Engineer: The target is an acyl carrier protein from Alphaproteobacteria: MNMDTVSERMSRVMAAKMQVAPDRITSSARLDELGATSIDMVETIMALEDEFKVEIPDAAAEKFHTVGDVEAFLSSRERMKRESSETAPGPNLAR

The starting nanobody, numbered sequentially along its chain, is: QVQLQESGGGLVQAGDSLRLSCTTSGSTLSSYYMGWFRQAPGEEREFGASISSSGRTLYADSVKGRFTISRDNAKNTVYLQMNSLKAEDTAVYYCAAGRRRGLWRLKRVDYWGQGTQVTVSS

Co-folded model of the target and the binder:
């Protein structure tokens, strides 16, 4: 259904919540230099949780310094979701 | 089940300070985001301040620099120190608790206190 990459989806959410042009949202861009307030940053994390249907623990969010850090976290969680749906144990649990 | 009880409200003069307290029974507060909201007559309930389980604080612009939220987990108590009070601060103040970040959104509040009236006369 949604054919956009993790990066495209993430950037769209960030641009909307931080009110910055999407071309400012590069992997090396620092989150504190994009002009977001502390509330705006937390709102961005909440919107990313909604977009990707994931939980972002406070411990992980505290380590986000660049856009690339956020992208890496989201990409890892998206890969885990695909791998879990492809290899989930099923009827083989019955013996 | 968390039951929140506010105290410390009252009538004060503009420029005064006041300290609100919020205590809980049933559960410890240590794992919750805690916050204070306020509601003036005819207005919607609005965010004032929040404090995370790890102690990180956030404030609405209207109170930043004048109000300080803090927590004492050993006493299961959250405080709101209100300095330089103005007539515009007159409201019912509500303690709030939530399991998730973003406690400035009403839908993120899992438990409300009963409210305590703060009235600031000019």
């Amino acid at each position: 259904m949604n054919m956009d990459t993790v990066s495209e989806r993430m950037s769209r959410v960030m641009a909307a919540k931080m009110q910055v042009a999407p071309d400012r949202i590069t992997s090396s861009a620092r989150l504190d230099e994009l002009g977001a307030t502390s509330i705006d940053m937390v709102e961005t994390i909440m919107a990313l949780e909604d977009e990707f249907k994931v939980e972002i623990p406070d411990a992980a969010a505290e380590k986000f310094h660049t856009v690339g850090d956020v992208e890496a976290f989201l990409s890892s969680r998206e890969r885990m979701k695909r791998e879990s749906s492809e290899t989930a144990p099923g009827p083989n649990l019955a013996r | 089940q968390v039951q929140l009880q506010e105290s410390g409200g009252g009538l004060v003069q503009a420029g005064d300070s006041l300290r609100l307290s919020c205590t809980t029974s049933g559960s410890t507060l240590s794992s919750y985001y805690m916050g204070w909201f306020r509601q003036a007559p005819g207005e919607e309930r609005e965010f004032g301040a929040s404090i995370s389980s790890s102690g990180r604080t956030l404030y609405a612009d209207s109170v930043k620099g004048r109000f300080t939220i803090s927590r004492d987990n050993a006493k299961n108590t959250v405080y709101l120190q209100m300095n330089s009070l103005k007539a515009e601060d007159t409201a019912v103040y509500y303690c709030a608790a939530g399991r998730r970040r973003g406690l400035w959104r009403l839908k993120r509040v899992d438990y409300w206190g009963q409210g305590t009236q703060v009235t600031v006369s000019s």

Analyst: Every structure and binding outcome here is computed, not measured.

Engineer: How does L103F/W104Y/R105S fare against the starting design, our reference?

Analyst: It is predicted to fare far worse. In the reference's CDR3, W104 rests on target I39, V42 and E43 and hydrogen-bonds to E43. R105 salt-bridges E43 and lies against M46, though near the like-charged K17, while L103 has no steady contact. The variant has no reliable pose, and no single change can be blamed.

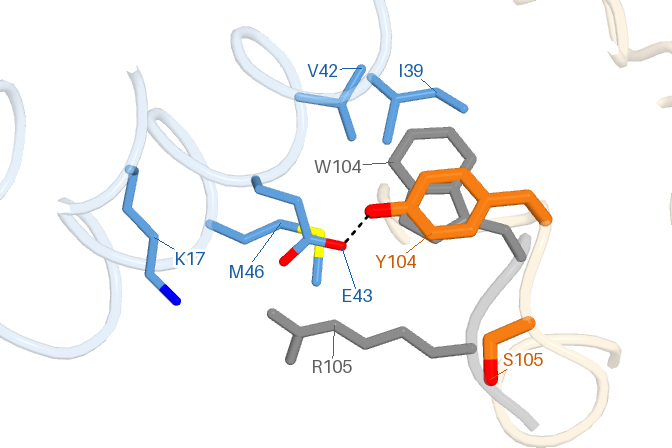
W104Y and R105S by target K17, I39, V42, E43 and M46, with old side chains gray, new ones orange and target residues blue. Only one of the repeated predictions is pictured each time, with dashes for its possible hydrogen bonds; only those that persist from model to model count as bonds in the text.

Engineer: Does S54D/R56G leave binding unchanged?

Analyst: No, predicted binding goes down. Both CDR2 residues only graze target E62, and the variant finds no dependable placement. Adding a negative charge and removing a positive one beside a glutamate may be unfavorable.

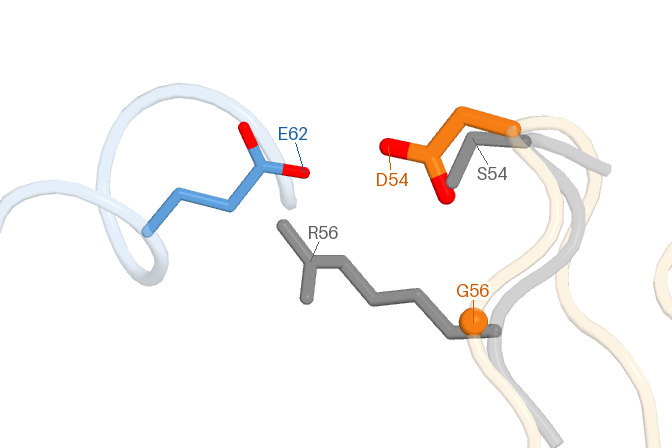
S54D and R56G beside target E62.

Engineer: Is R108K going to bind the target worse?

Analyst: Yes, it is expected to. R108, in CDR3, leans on target M46, and with lysine the pose becomes uncertain. The charge is preserved, so arginine's broad, flat tip may matter, but this contact explains little.

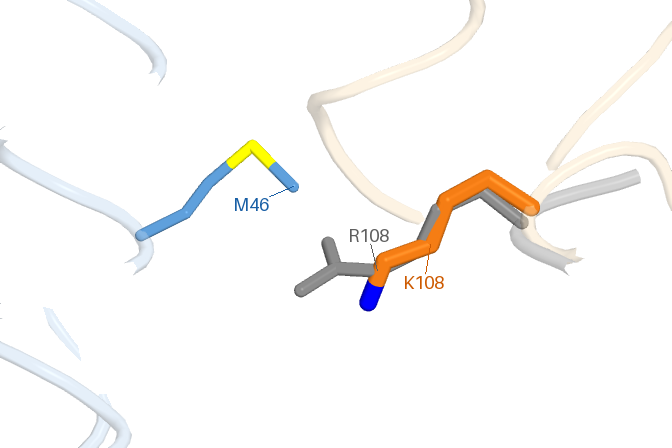
R108K next to target M46.

Engineer: Is the binder improved by G102E?

Analyst: It appears not; modelled binding worsens sharply. G102, in CDR3, just brushes target V42 and M46, and the variant has no trustworthy pose. A charged side chain plausibly suits that nonpolar spot poorly, or the loop may need glycine's flexibility.

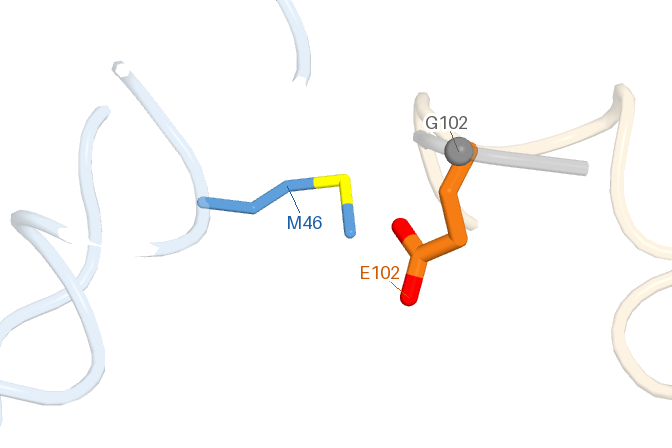
G102E near target M46.

Engineer: If we swap in Y59F, does the binder hold on any differently?

Analyst: Not really; the prediction is much as before. Either ring at this CDR2 position only skims target I39, so the hydroxyl seems dispensable. Binder L58 gains contact with target S38, but the reference stays.

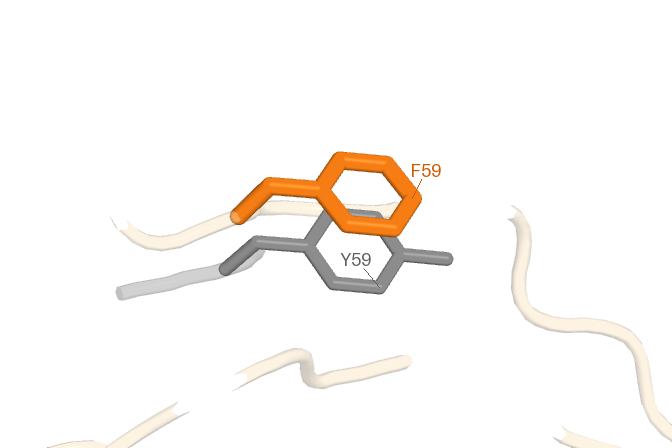
Y59F, with no target residue close enough to draw.

Engineer: Should I expect L58I to boost binding?

Analyst: Yes, a boost is predicted. The CDR2 leucine rests on target I39, whereas isoleucine covers both S38 and I39, and binder S54 gains a hydrogen bond to target E62. Branching nearer the backbone may seat the loop better. This becomes the reference.

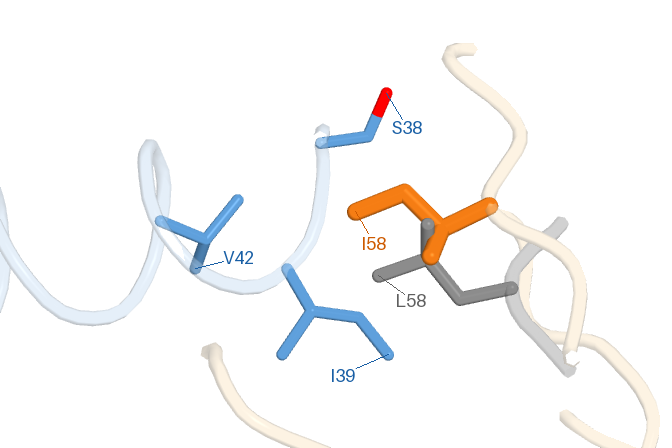
L58I with target S38, I39 and V42.

Engineer: How does R56Q/G102L compare with that new reference?

Analyst: It fares far worse in the prediction. Binder R56 now lies against target E62, and G102 still grazes V42 and M46. The variant has no convincing pose. Losing a positive charge by the glutamate or adding bulk to CDR3 could each be responsible.

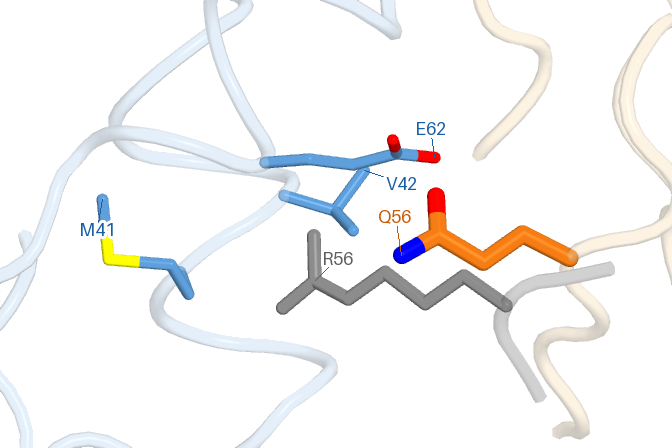
R56Q with target M41, V42 and E62.

Engineer: Does G102S alone leave binding unchanged?

Analyst: No, computed binding falls steeply. Glycine's light touch on target V42 and M46 gives way to an uncertain pose. Serine is small and uncharged, so glutamate's charge is probably not the whole story. The spot may disfavor polar groups, or the loop may prefer glycine's backbone angles.

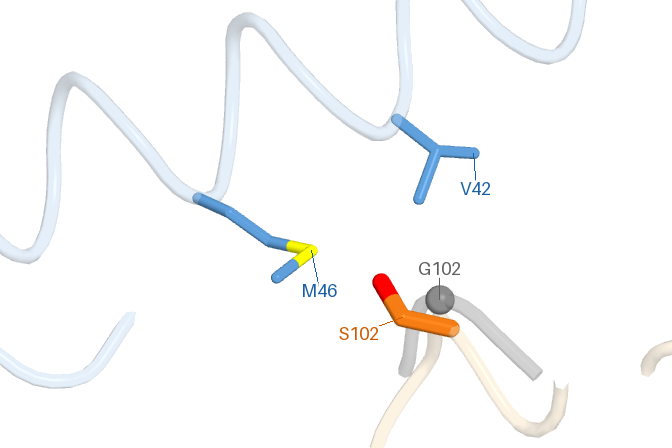
G102S beside target V42 and M46.

Engineer: Is R105S by itself going to bind worse?

Analyst: Yes, far worse, by prediction. Arginine salt-bridges target E43 and lies along M46, while serine keeps no lasting contact. Those interactions evidently outweigh any repulsion from target K17.

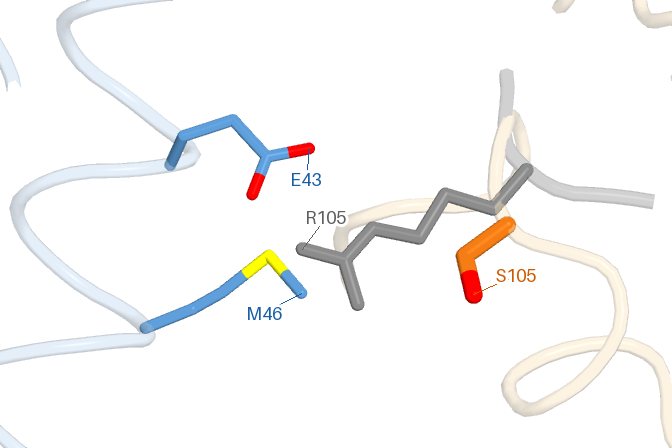
R105S with target E43 and M46.

Engineer: Is the binder improved by W104Y/R105E?

Analyst: It appears not; predicted binding is much weaker, with no reliable pose. The changes replace the tryptophan that covers target I39, V42 and E43, and put an acid where arginine paired with E43. Charge reversal is a likely culprit, leaving tyrosine's own effect unknown.

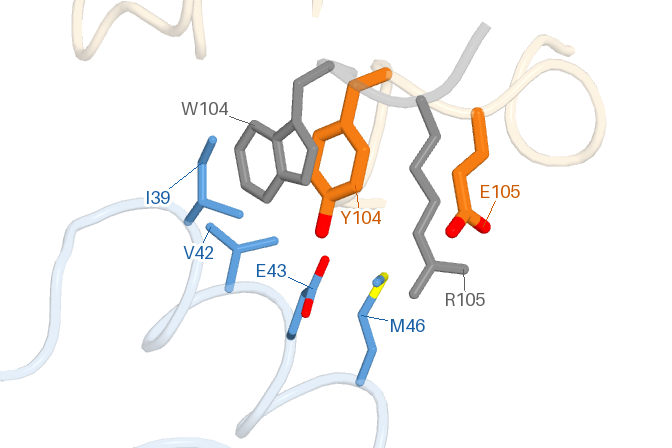
W104Y and R105E by target I39, V42, E43 and M46.

Engineer: With S52W/S54R/W104H, does the binder hold on any differently?

Analyst: Yes, it is predicted to hold on far better, and it becomes the reference. In CDR2, S52 hardly reaches target D58 and E62, whereas tryptophan lies against D58 and A61. R54 trades serine's hydrogen bond to E62 for a salt bridge and packs against target D58, A59 and E62. H104 keeps tryptophan's contacts, including the hydrogen bond to E43.

Elsewhere, framework F47 meets target I39, and the backbone of binder Y59 hydrogen-bonds to target S38. Broader coverage plausibly explains the gain, but the credit belongs to the set.

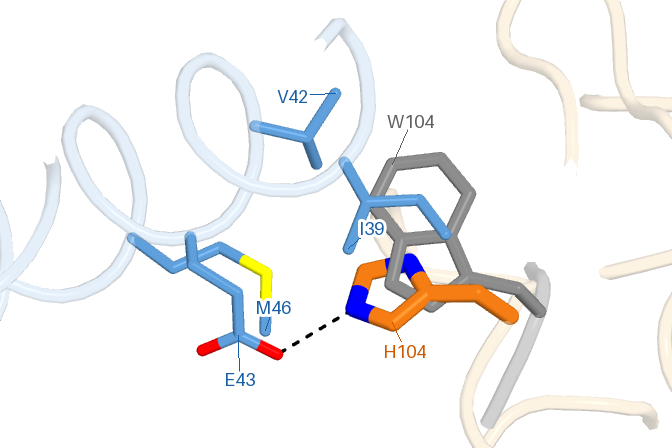
W104H with target I39, V42, E43 and M46.

Engineer: Should I expect W52S/R54S/R101K to boost binding?

Analyst: No, expect a decline. The restored serines give up much of the CDR2 packing and the salt bridge to target E62, and binder Y59 loses its bond to S38. In CDR3, R101 lies across target V42, I45 and M46, salt-bridges E49 and D58, and hydrogen-bonds to the backbone of I56. Lysine keeps much of this but loses V42 and D58, perhaps because its compact tip cannot span both acids. Either loop could account for the drop.

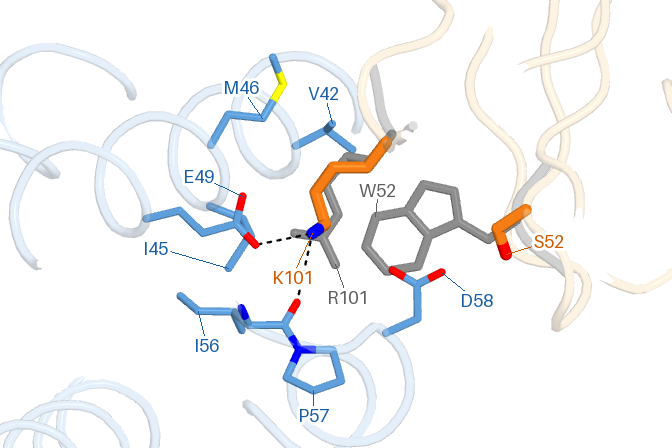
R101K and W52S by target V42, I45, M46, E49, I56 and D58.

Engineer: How does R101P/G102Y/R105S fare against the reference?

Analyst: Far worse, as modelled. P101 merely rests on target D58. Y102 takes over much of arginine's site, covering target V42, I45 and M46 and hydrogen-bonding to the backbone of I56, P57 and D58. S105 touches M46 but loses the E43 salt bridge.

The pose shifts too: binder S53 gains hydrogen bonds to target D58, but binder R54 loses its E62 salt bridge and nears target K63, and binder I58 leaves I39. The new contacts apparently cannot replace the lost charge pairs, and R105S is already costly alone.

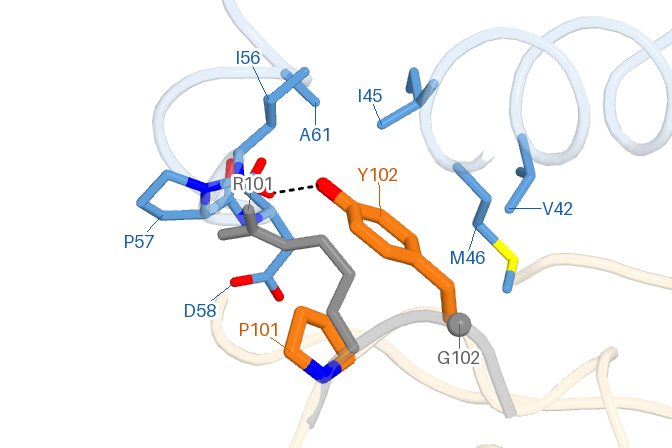
R101P and G102Y, with the old binder laid onto the new pose, by target V42, I45, M46, I56, P57 and D58.

Engineer: Does Y59F/R105Y/R108L leave binding unchanged?

Analyst: No, predicted binding drops a long way. F59 keeps the backbone bond to target S38, and position 108 only brushes M46 with either residue. Y105 packs against and hydrogen-bonds to target E43, but lacks arginine's salt bridge and M46 contact. That is the likeliest cause, though the earlier sensitivity at 108 leaves room for doubt.

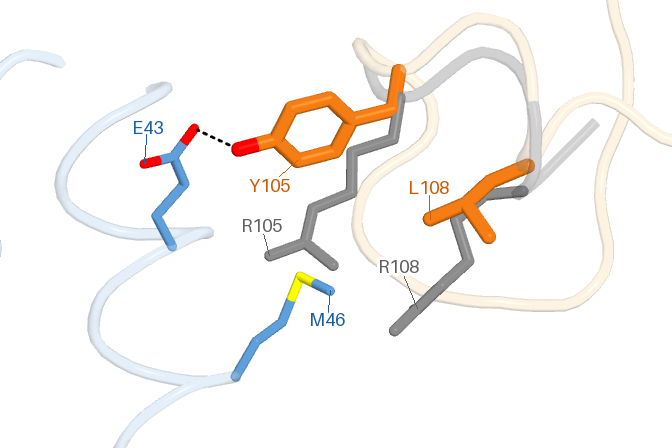
R105Y and R108L near target E43 and M46.

Engineer: Is R54T/I58V going to bind worse?

Analyst: No, it is predicted to bind better, and it takes over as the reference. T54 still lies against target D58 and E62, exchanging the salt bridge for a hydrogen bond and letting go of target A59. Binder V58 keeps S38 and I39 but no longer reaches V42. These losses don't explain a gain; perhaps shorter, branched side chains cost less to hold in place.

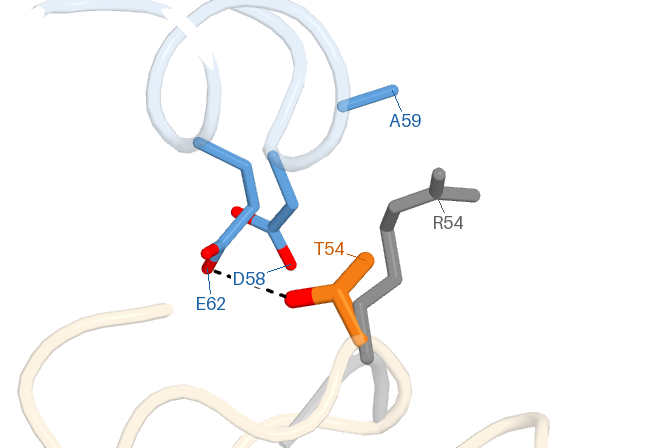
R54T with target D58, A59 and E62.

Engineer: Is the binder improved by T54V/G102A?

Analyst: It appears not; the prediction hardly moves, so the reference stays. V54 keeps threonine's packing on target D58 and E62 without the hydrogen bond, and A102 settles against M46. Binder R56 gains contact with E62, while R101 loses target I45. A small nonpolar group at 102 seems tolerable here, although the changes may offset each other.

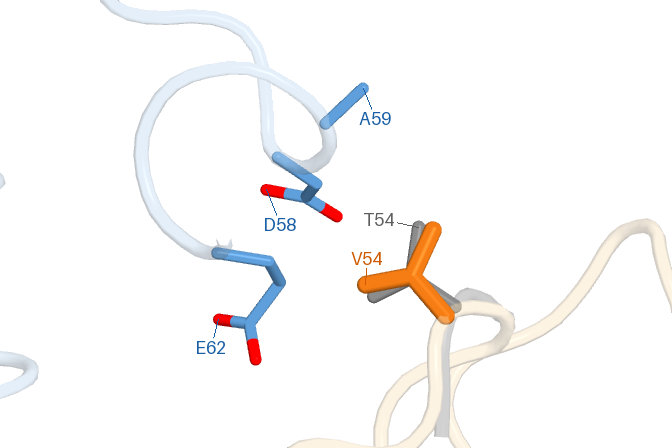
T54V with target D58, A59 and E62.

Engineer: If we swap in T57N, does the hold change?

Analyst: Not really; the modelled hold is about the same. Both side chains at this CDR2 position scarcely reach target S38, so there is probably little to gain or lose. Threonine stays.

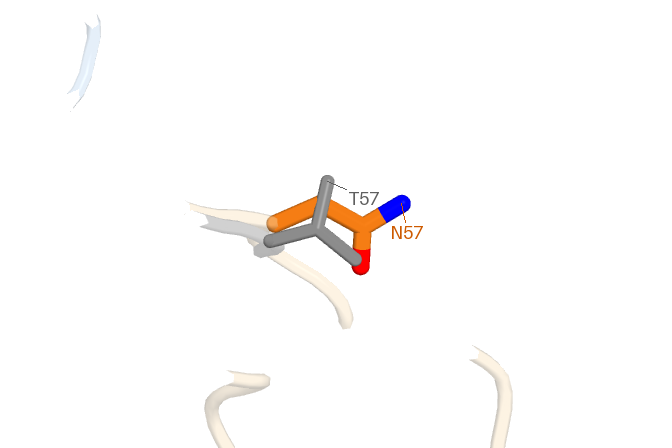
T57N, with no target residue near enough to draw.

Engineer: Should I expect T54Y/Y59S/R105I to boost binding?

Analyst: No, expect a large decline. Y54 lies on target D58, A59 and E62 but loses the hydrogen bond to E62. S59 keeps the backbone bond to S38, and binder V58 gains target V42. I105 only grazes M46 and cannot pair with E43. That missing salt bridge fits the other losses at 105, though it is not isolated here.

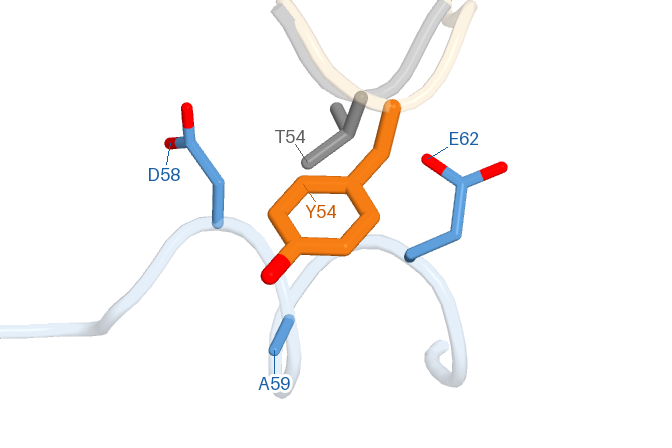
T54Y with target D58, A59 and E62.

Engineer: Which design comes out best overall?

Analyst: The one carrying S52W/S54T/L58V/W104H relative to the start. It is predicted to bind far better than the starting nanobody, with a confidently modelled interface.

Its sequence is: QVQLQESGGGLVQAGDSLRLSCTTSGSTLSSYYMGWFRQAPGEEREFGASIWSTGRTVYADSVKGRFTISRDNAKNTVYLQMNSLKAEDTAVYYCAAGRRRGLHRLKRVDYWGQGTQVTVSS

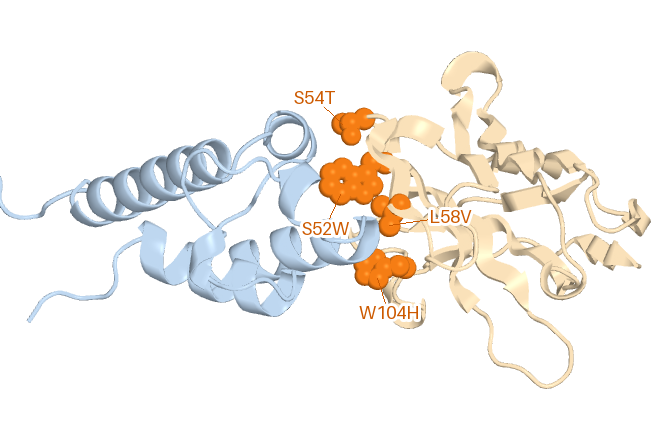
The whole final complex, with the target pale blue, the binder pale orange and side chains that differ from the start as orange spheres.

Engineer: So what does this target want from a binder?

Analyst: The predictions favor covering its nonpolar helical patch, I39, V42, I45 and M46, while pairing with the surrounding acids. In CDR3, that means arginine at 101, reaching target E49, D58 and the I56 backbone, and arginine at 105 for E43. Position 104 suits a ring that lies on I39 and V42 and hydrogen-bonds to E43, as histidine and tryptophan do.

In CDR2, the favored design has tryptophan at 52 over target V42, D58 and A61, a compact threonine at 54, and arginine at 56 pairing with E62. A small, branched hydrophobic residue at binder 58 covers target S38 and I39. Binder Y33 adds a hydrogen bond to target D58, and F47 rests on I39. Binder positions 57 and 59 look more forgiving, the latter binding through its backbone.

The predictions argue against replacing R105, putting anything polar or bulky at 102, or adding acids that face the target's own. They also caution against treating lysine as interchangeable with arginine, even at a lightly engaged position such as 108.